# Editing a nanobody against a Thermus nucleotidyltransferase domain

The target is a nucleotidyltransferase domain-containing protein from *Thermus*, possibly just one domain of it. The site spans strands, helices and nearby loops, with hydrophobic side chains bordered by charged ones.

Target sequence: MATSLEQEKEAVLTALAPYLQGRGVKLILYGSHARGEAGRGSDLDLALLSPTPLGELLPLLRDVLEEAPVLHRVDLVDLGEVDPAFRERVLREGIVWAEF

Starting binder, a nanobody (VHH): QVQLVESGGGSAQPGGSLRLSCAVSGSNFDILLMGWFRQAPGKQRELVARIITGNGRTNYADSVKGRFTISRDNGWNTVYLQSNSLKPEDSAVYYCNVFVYNRVTNRIEEYWGQGTQVTVSS

Predicted complex (target, then binder):
Amino acid sequence: MATSLEQEKEAVLTALAPYLQGRGVKLILYGSHARGEAGRGSDLDLALLSPTPLGELLPLLRDVLEEAPVLHRVDLVDLGEVDPAFRERVLREGIVWAEF
Amino acid sequence: QVQLVESGGGSAQPGGSLRLSCAVSGSNFDILLMGWFRQAPGKQRELVARIITGNGRTNYADSVKGRFTISRDNGWNTVYLQSNSLKPEDSAVYYCNVFVYNRVTNRIEEYWGQGTQVTVSS
Repeated sequence: MATSLEQEKEAVLTALAPYLQGRGVKLILYGSHARGEAGRGSDLDLALLSPTPLGELLPLLRDVLEEAPVLHRVDLVDLGEVDPAFRERVLREGIVWAEF
Repeated sequence: QVQLVESGGGSAQPGGSLRLSCAVSGSNFDILLMGWFRQAPGKQRELVARIITGNGRTNYADSVKGRFTISRDNGWNTVYLQSNSLKPEDSAVYYCNVFVYNRVTNRIEEYWGQGTQVTVSS
């Protein structure tokens, strides 16, 4: 039984909210799922755009997502820390899933 | 609808300074990323500087590090490029570029300014 992308979005938002709520962080879907090109086994590519440095929160959030009820492997990056060219690519194709 | 208005270009002597401004106007958007690119005749457009409006983190082209400073004014949605110790090789058309989150469509949109000429005499 396949879990829809909308169900996985809800699971991700529920898992992250306790840690991110009130911080002004945007969660952005990018990659093959954002382009509508996802195949079987495609990673769920997620990016955070934060008004403040995430620091040790980022490793914690990755751990939280590993325990979340999401079938896809989740890749989580901090847009403030990535290579500028990669950041621009994410912004060009990205879809904002939520603002915390 | 988002509009960009660039200003502050013009002529300078070597070693001089110019301050470029780009004002972003409109409604129902959040600015995510702002920056400046430049293009000299016969060359490809190149990144000069970027600023992430949220956390203030910046990136600069190697050719301008230590001479140019990008900054912003959150209250007015304006990005600046303070360009010091100008050289003739800094002569180019400078373009403002922004990424915004459109709160109506929930889409990220990219906008470019029309460009402002910077000329540094030799």

All structures and outcomes here are computed predictions, untested by experiment. Residues are numbered sequentially along each chain, not by an antibody scheme. Each mutant is made from and compared with the current lead, the best design so far.

## CDR3 on the target's strands and helix

What do the CDR3 edits Tyr101→Leu and Ile108→Tyr do together? They are predicted to be strongly deleterious. In the starting design, binder Tyr101 lies against target Lys26 and Val96, while binder Ile108 nestles among target Ile28, Leu91, Gly94 and Val96. The mutant cannot be placed reliably on the target. Tyrosine may be too bulky for that hollow, but the pair does not isolate either edit.

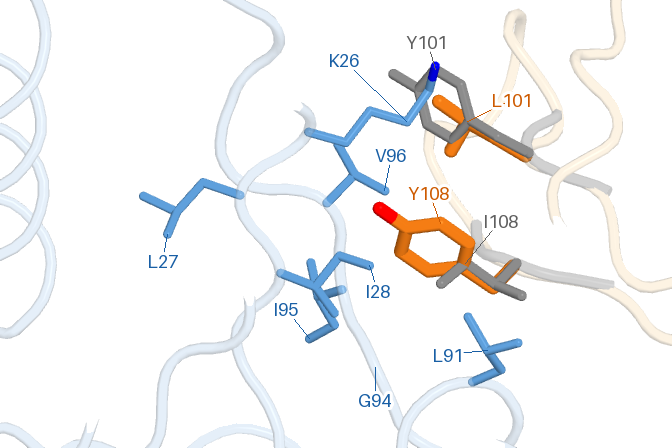
Ile108→Tyr and Tyr101→Leu are overlaid on the earlier pose, with old side chains gray, new ones orange and target residues, including Lys26, Ile28, Leu91 and Val96, blue. In every panel, a dashed line is a polar contact in that particular model; the text counts only contacts that most of the models share.

How does Glu110→Gln, also in CDR3, fare? Predicted affinity is far lower, and the starting design remains the current lead. Binder Glu110 forms a salt bridge with target Arg92. Glutamine has a similar shape but no charge, so losing that attraction probably explains why no dependable complex emerges.

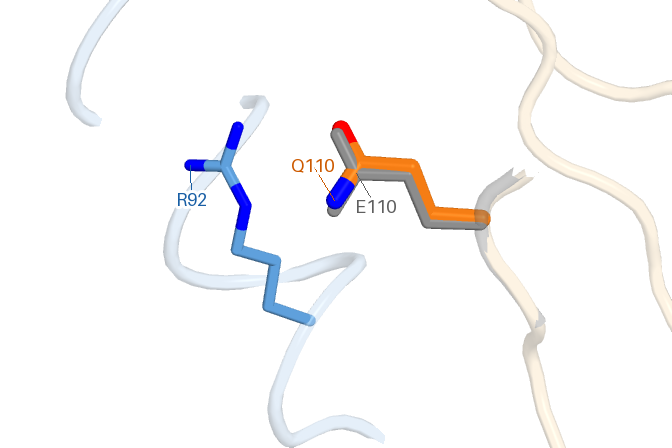
Glu110→Gln is superimposed on the earlier pose beside target Arg92.

## CDR2 and the target loop around Pro51

What comes of adding a methyl group to CDR2 with Gly54→Ala? The edit is predicted to be beneficial, and this mutant becomes the current lead. Glycine only grazes target Pro51, and alanine brushes both Ser50 and Pro51. Elsewhere, binder Asn106 gains a backbone hydrogen bond with target Val96, while binder Asn59 loses its hydrogen bond to target Arg87. Alanine may steady the loop, since its own contacts explain little.

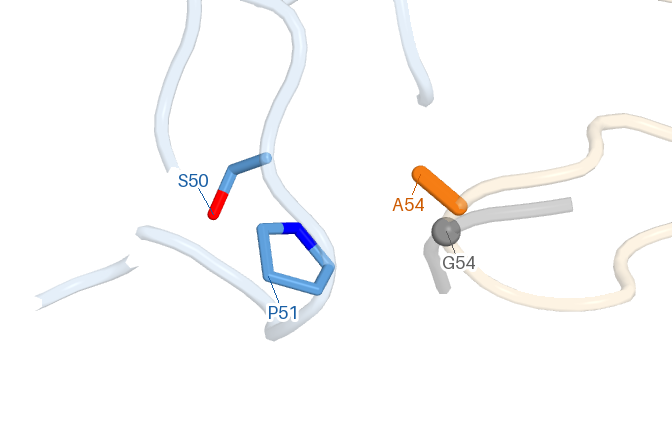
Gly54→Ala is shown with target Ser50 and Pro51.

And what of Ala54→His at the same spot? This mutant is a poorer predicted binder, so alanine stays. Histidine makes fuller contact with target Leu49, Ser50 and Pro51, but neighboring binder Asn55 loses its packing against Pro51. The rigid, polar ring may gain its contacts at the expense of the loop's fit.

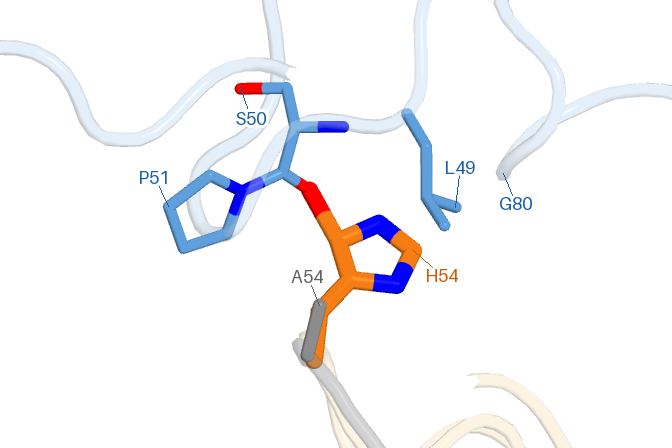
Ala54→His is shown with target Leu49, Ser50, Pro51 and Gly80.

## The hydrophobic patch and its borders

What happens when Ile52→Thr in CDR2 joins Ile108→Lys in CDR3? The pair is expected to reduce affinity greatly. Binder Ile52 rests on target Arg87, and binder Ile108 fills the hollow by target Leu91. The mutant's placement is uncertain. Burying a charged lysine is a plausible cost, though the smaller, more polar threonine could contribute.

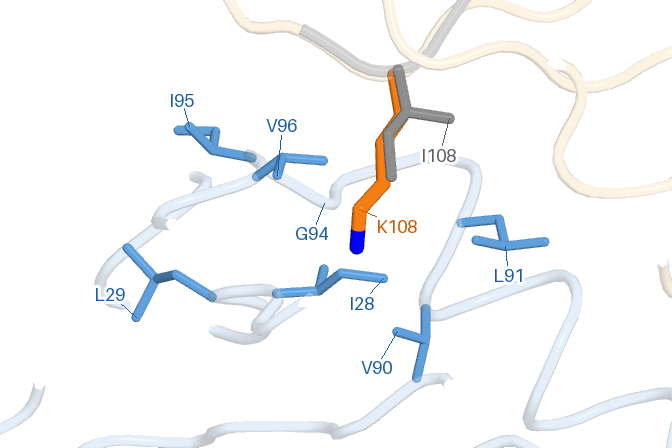
Ile108→Lys is overlaid on the earlier pose among target Ile28, Leu91, Gly94 and Val96.

How does CDR3 respond to Asn106→Gly? The edit is predicted to be neutral and is not carried forward. Binder Asn106 shares a backbone-to-backbone hydrogen bond with target Val96, whereas glycine only skims that residue. Neither the bond nor the side chain appears essential here.

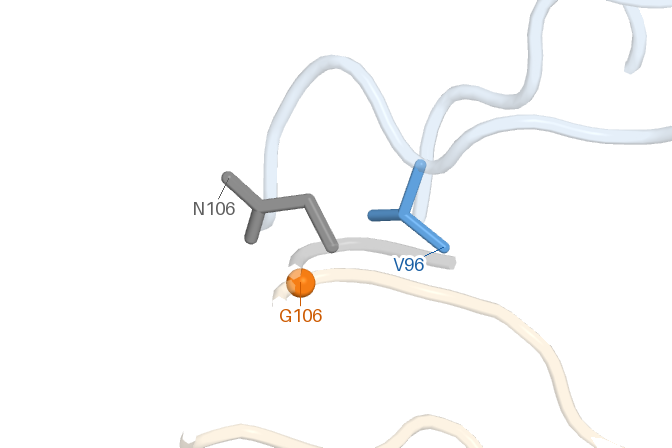
Asn106→Gly is shown next to target Val96.

What does Ile108→Phe do on its own? Predicted affinity is much lower. Isoleucine's packing against target Ile28, Leu91, Gly94 and Val96 gives way to a complex with no trustworthy arrangement. Phenylalanine is also hydrophobic, which suggests that this hollow selects for size or shape as well.

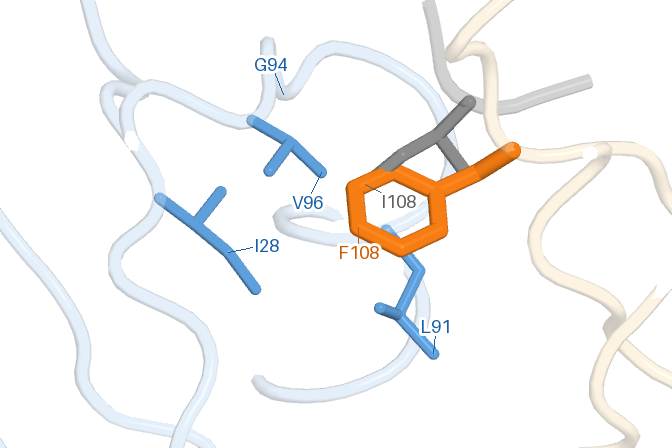
Ile108→Phe is shown among target Ile28, Leu91, Gly94 and Val96.

What about trading a CDR3 ring for an aliphatic side chain with Phe99→Leu? The edit is expected to enhance affinity and joins Ala54 in the current lead. Both side chains lie against target Leu91 and Arg92, so the contacts do not explain the gain. Leucine may simply sit more comfortably on this helix.

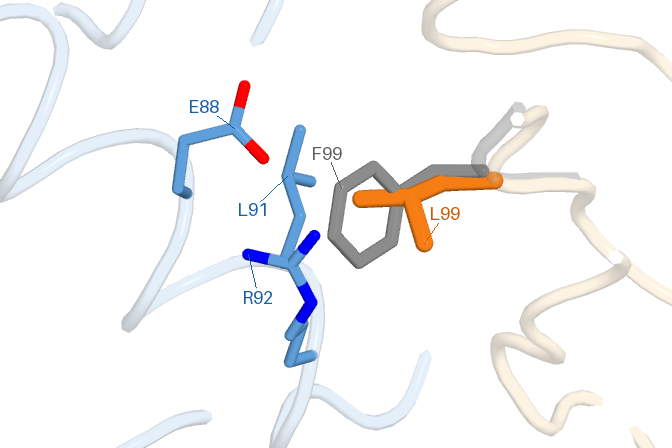
Phe99→Leu is shown with target Glu88, Leu91 and Arg92.

How does Tyr101→Leu behave alone? Predicted affinity is about the same, and the current lead keeps tyrosine. Of tyrosine's contacts with target Lys26, Val96 and Glu99, leucine retains only Val96. Binder Asp30 also loses its packing and salt bridge with target Lys26, and binder Ala54 replaces binder Leu32 against target Leu49. This tolerance points to Ile108→Tyr as the likelier problem in the first mutant, although the backgrounds differ.

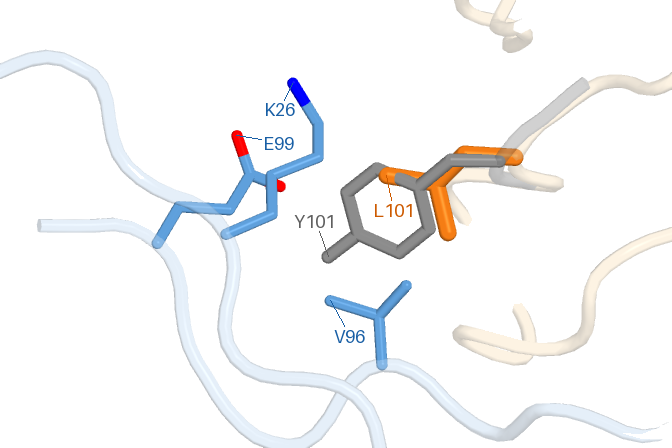
Tyr101→Leu is shown with target Lys26, Val96 and Glu99.

## CDR3 from the charged rim to the hollow

What follows from combining Leu99→Glu with Arg103→Thr? The mutant is a much poorer predicted binder, with no reliable position on the target. In the current lead, binder Leu99 covers target Leu91 and Arg92, and binder Arg103 forms a salt bridge with target Glu99. One edit puts a charge on partly hydrophobic surface and the other removes a charge pair, so either could be responsible.

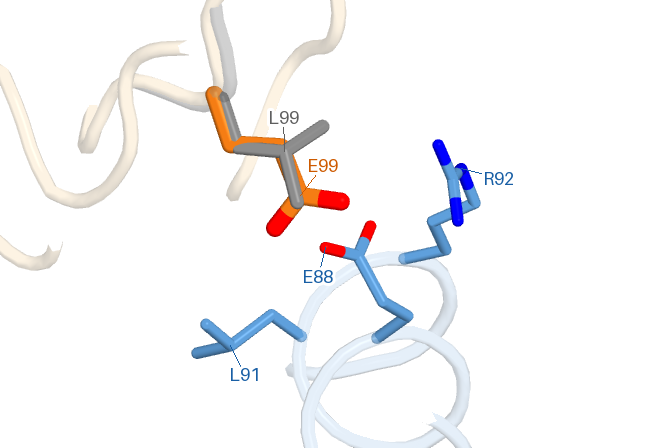
Leu99→Glu is superimposed on the earlier pose near target Glu88, Leu91 and Arg92.

How do Arg107→Lys and Glu110→Gly fare together? They are predicted to be highly deleterious. Binder Arg107 leans on target Ile95 and binder Glu110 pairs with target Arg92, but the mutant's contacts cannot be assigned with confidence. Lysine preserves a charge while glycine removes one. Given the earlier glutamine result, the missing salt bridge is the main suspect, though it is not isolated here.

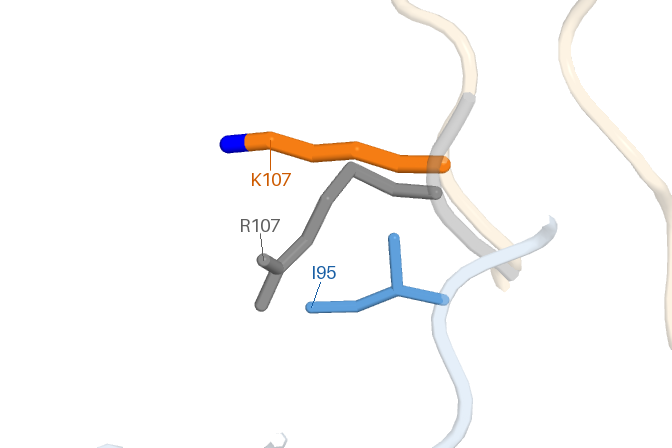
Arg107→Lys is overlaid on the earlier pose beside target Ile95.

What is the effect of Asn97→Tyr with Arg103→His? Predicted affinity falls steeply, and no convincing complex forms. Binder Asn97 only just reaches target Arg92, where a tyrosine might crowd the interface. Histidine, shorter than arginine and mostly uncharged, is unlikely to preserve binder Arg103's salt bridge with target Glu99. The two effects cannot be separated.

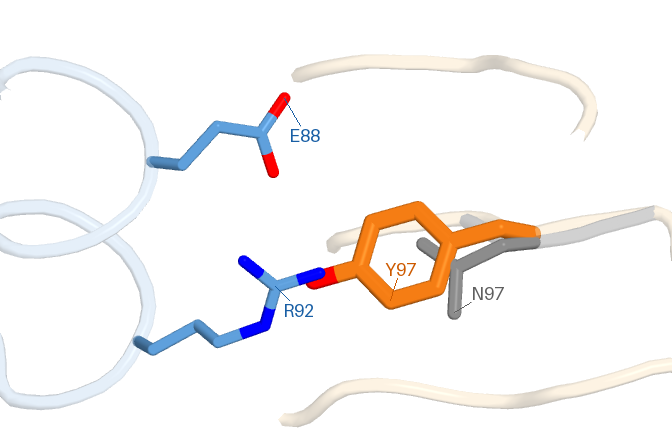
Asn97→Tyr is placed on the earlier pose near target Glu88 and Arg92.

What does swapping isomers with Ile108→Leu do? It is expected to reduce affinity sharply. Leucine matches isoleucine in size and hydrophobicity, yet the nanobody no longer has a well-defined seat over target Ile28, Leu91, Gly94 and Val96. Isoleucine branches closer to the backbone, and that geometry may suit both the hollow and the local chain conformation.

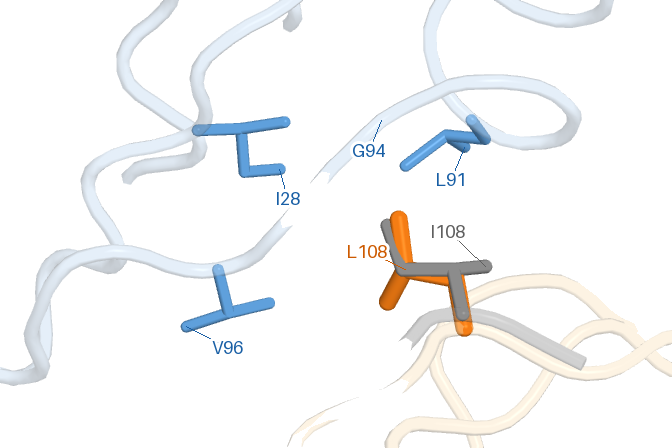
Ile108→Leu is shown among target Ile28, Leu91, Gly94 and Val96.

## The surface around target Leu49 and Lys26

How does Asn55→Leu in CDR2 turn out? Predicted affinity is lower, so asparagine stays. Binder Asn55 rests on target Pro51, whereas leucine meets target Leu49 and Gly80. Binder Ala54 gains packing against target Leu49, but binder Asp30, Leu32 and Arg107 lose packing contacts, and binder Arg57 approaches the like-charged target Arg87. These scattered costs may outweigh the new hydrophobic contact.

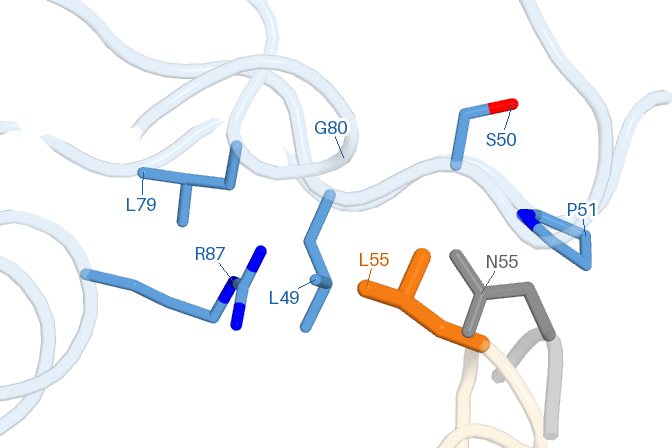
Asn55→Leu is shown with target Leu49, Pro51, Gly80 and Arg87.

What results from Ala54→Met in CDR2 together with Tyr101→Gly in CDR3? The mutant is a far better predicted binder and becomes the current lead. Where alanine only brushes target Leu49, Ser50 and Pro51, methionine settles against them and reaches target Lys26. Glycine gives up tyrosine's contacts with target Lys26, Val96 and Glu99 and makes no lasting ones of its own. Target Lys26 also loses packing with binder Asp30 and lies near the like-charged binder Arg103.

Flexible, nonpolar methionine may follow this surface better than histidine does, and removing tyrosine may make room around Lys26. Neither edit is tested alone, so the credit belongs to the pair.

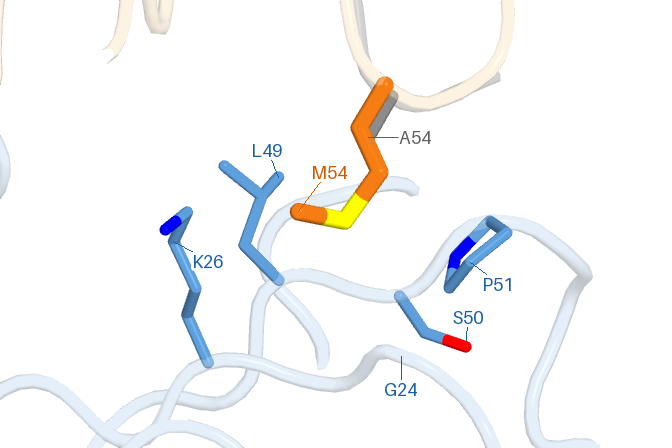
Ala54→Met is shown with target Gly24, Lys26, Leu49, Ser50 and Pro51.

## The rim at target Arg92

What does Glu110→Ala do in this background? The edit is predicted to be deleterious, and glutamate stays. Binder Glu110 both lies against target Arg92 and pairs with its charge, while alanine makes no stable target contact. Binder Arg103 also moves away from target Lys26 and loses its salt bridge with target Glu99. The penalty is smaller than for the earlier edits at this position, perhaps because the rest of the interface now compensates.

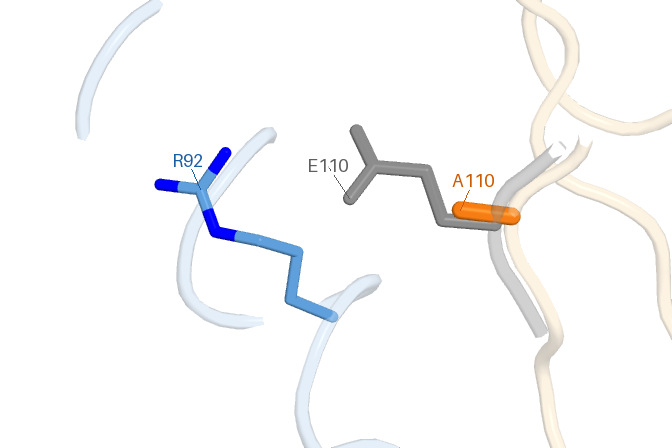
Glu110→Ala is shown beside target Arg92.

## The whole interface

The best design overall carries Gly54→Met, Phe99→Leu and Tyr101→Gly relative to the start, and its predicted affinity is far higher.

Final sequence: QVQLVESGGGSAQPGGSLRLSCAVSGSNFDILLMGWFRQAPGKQRELVARIITMNGRTNYADSVKGRFTISRDNGWNTVYLQSNSLKPEDSAVYYCNVLVGNRVTNRIEEYWGQGTQVTVSS

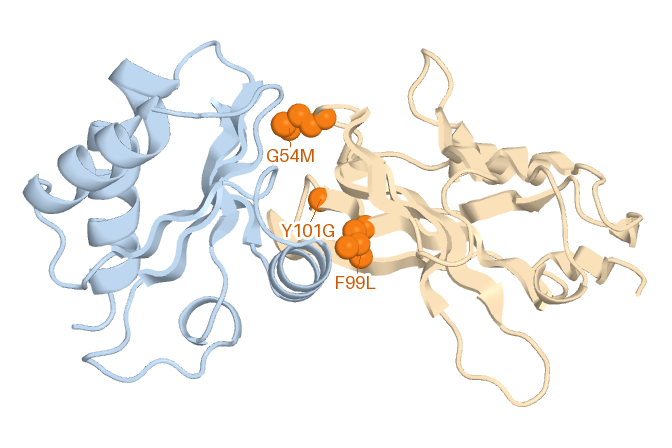
The final complex is shown with the target pale blue, the binder pale orange and the side chains that differ from the start as orange spheres.

The predictions favor isoleucine at binder position 108, in the hollow formed by target Ile28, Leu91, Gly94 and Val96. Nearby, they prefer leucine to phenylalanine at binder position 99, against the helix bearing target Arg92. In CDR2 they favor Asn55 on target Pro51 and a nonpolar side chain at position 54, best of all methionine paired with Gly101. The binder's Tyr101 and Asn106 side chains appear dispensable.

At the rim, the predictions favor a negative charge at binder position 110, facing target Arg92. Binder Arg103 opposite target Glu99 also seems worth keeping, though that evidence comes from paired edits. Binder Asp30, Arg50 and Arg57 form modelled salt bridges with target Lys26, Glu88 and Glu81, respectively, but no mutant edits them.

The predictions argue against replacing binder Ile108, even with leucine, removing the charge at 110, or placing histidine at 54 or leucine at 55. On this target they appear to reward matching shape and charge more than added contact or hydrophobicity alone.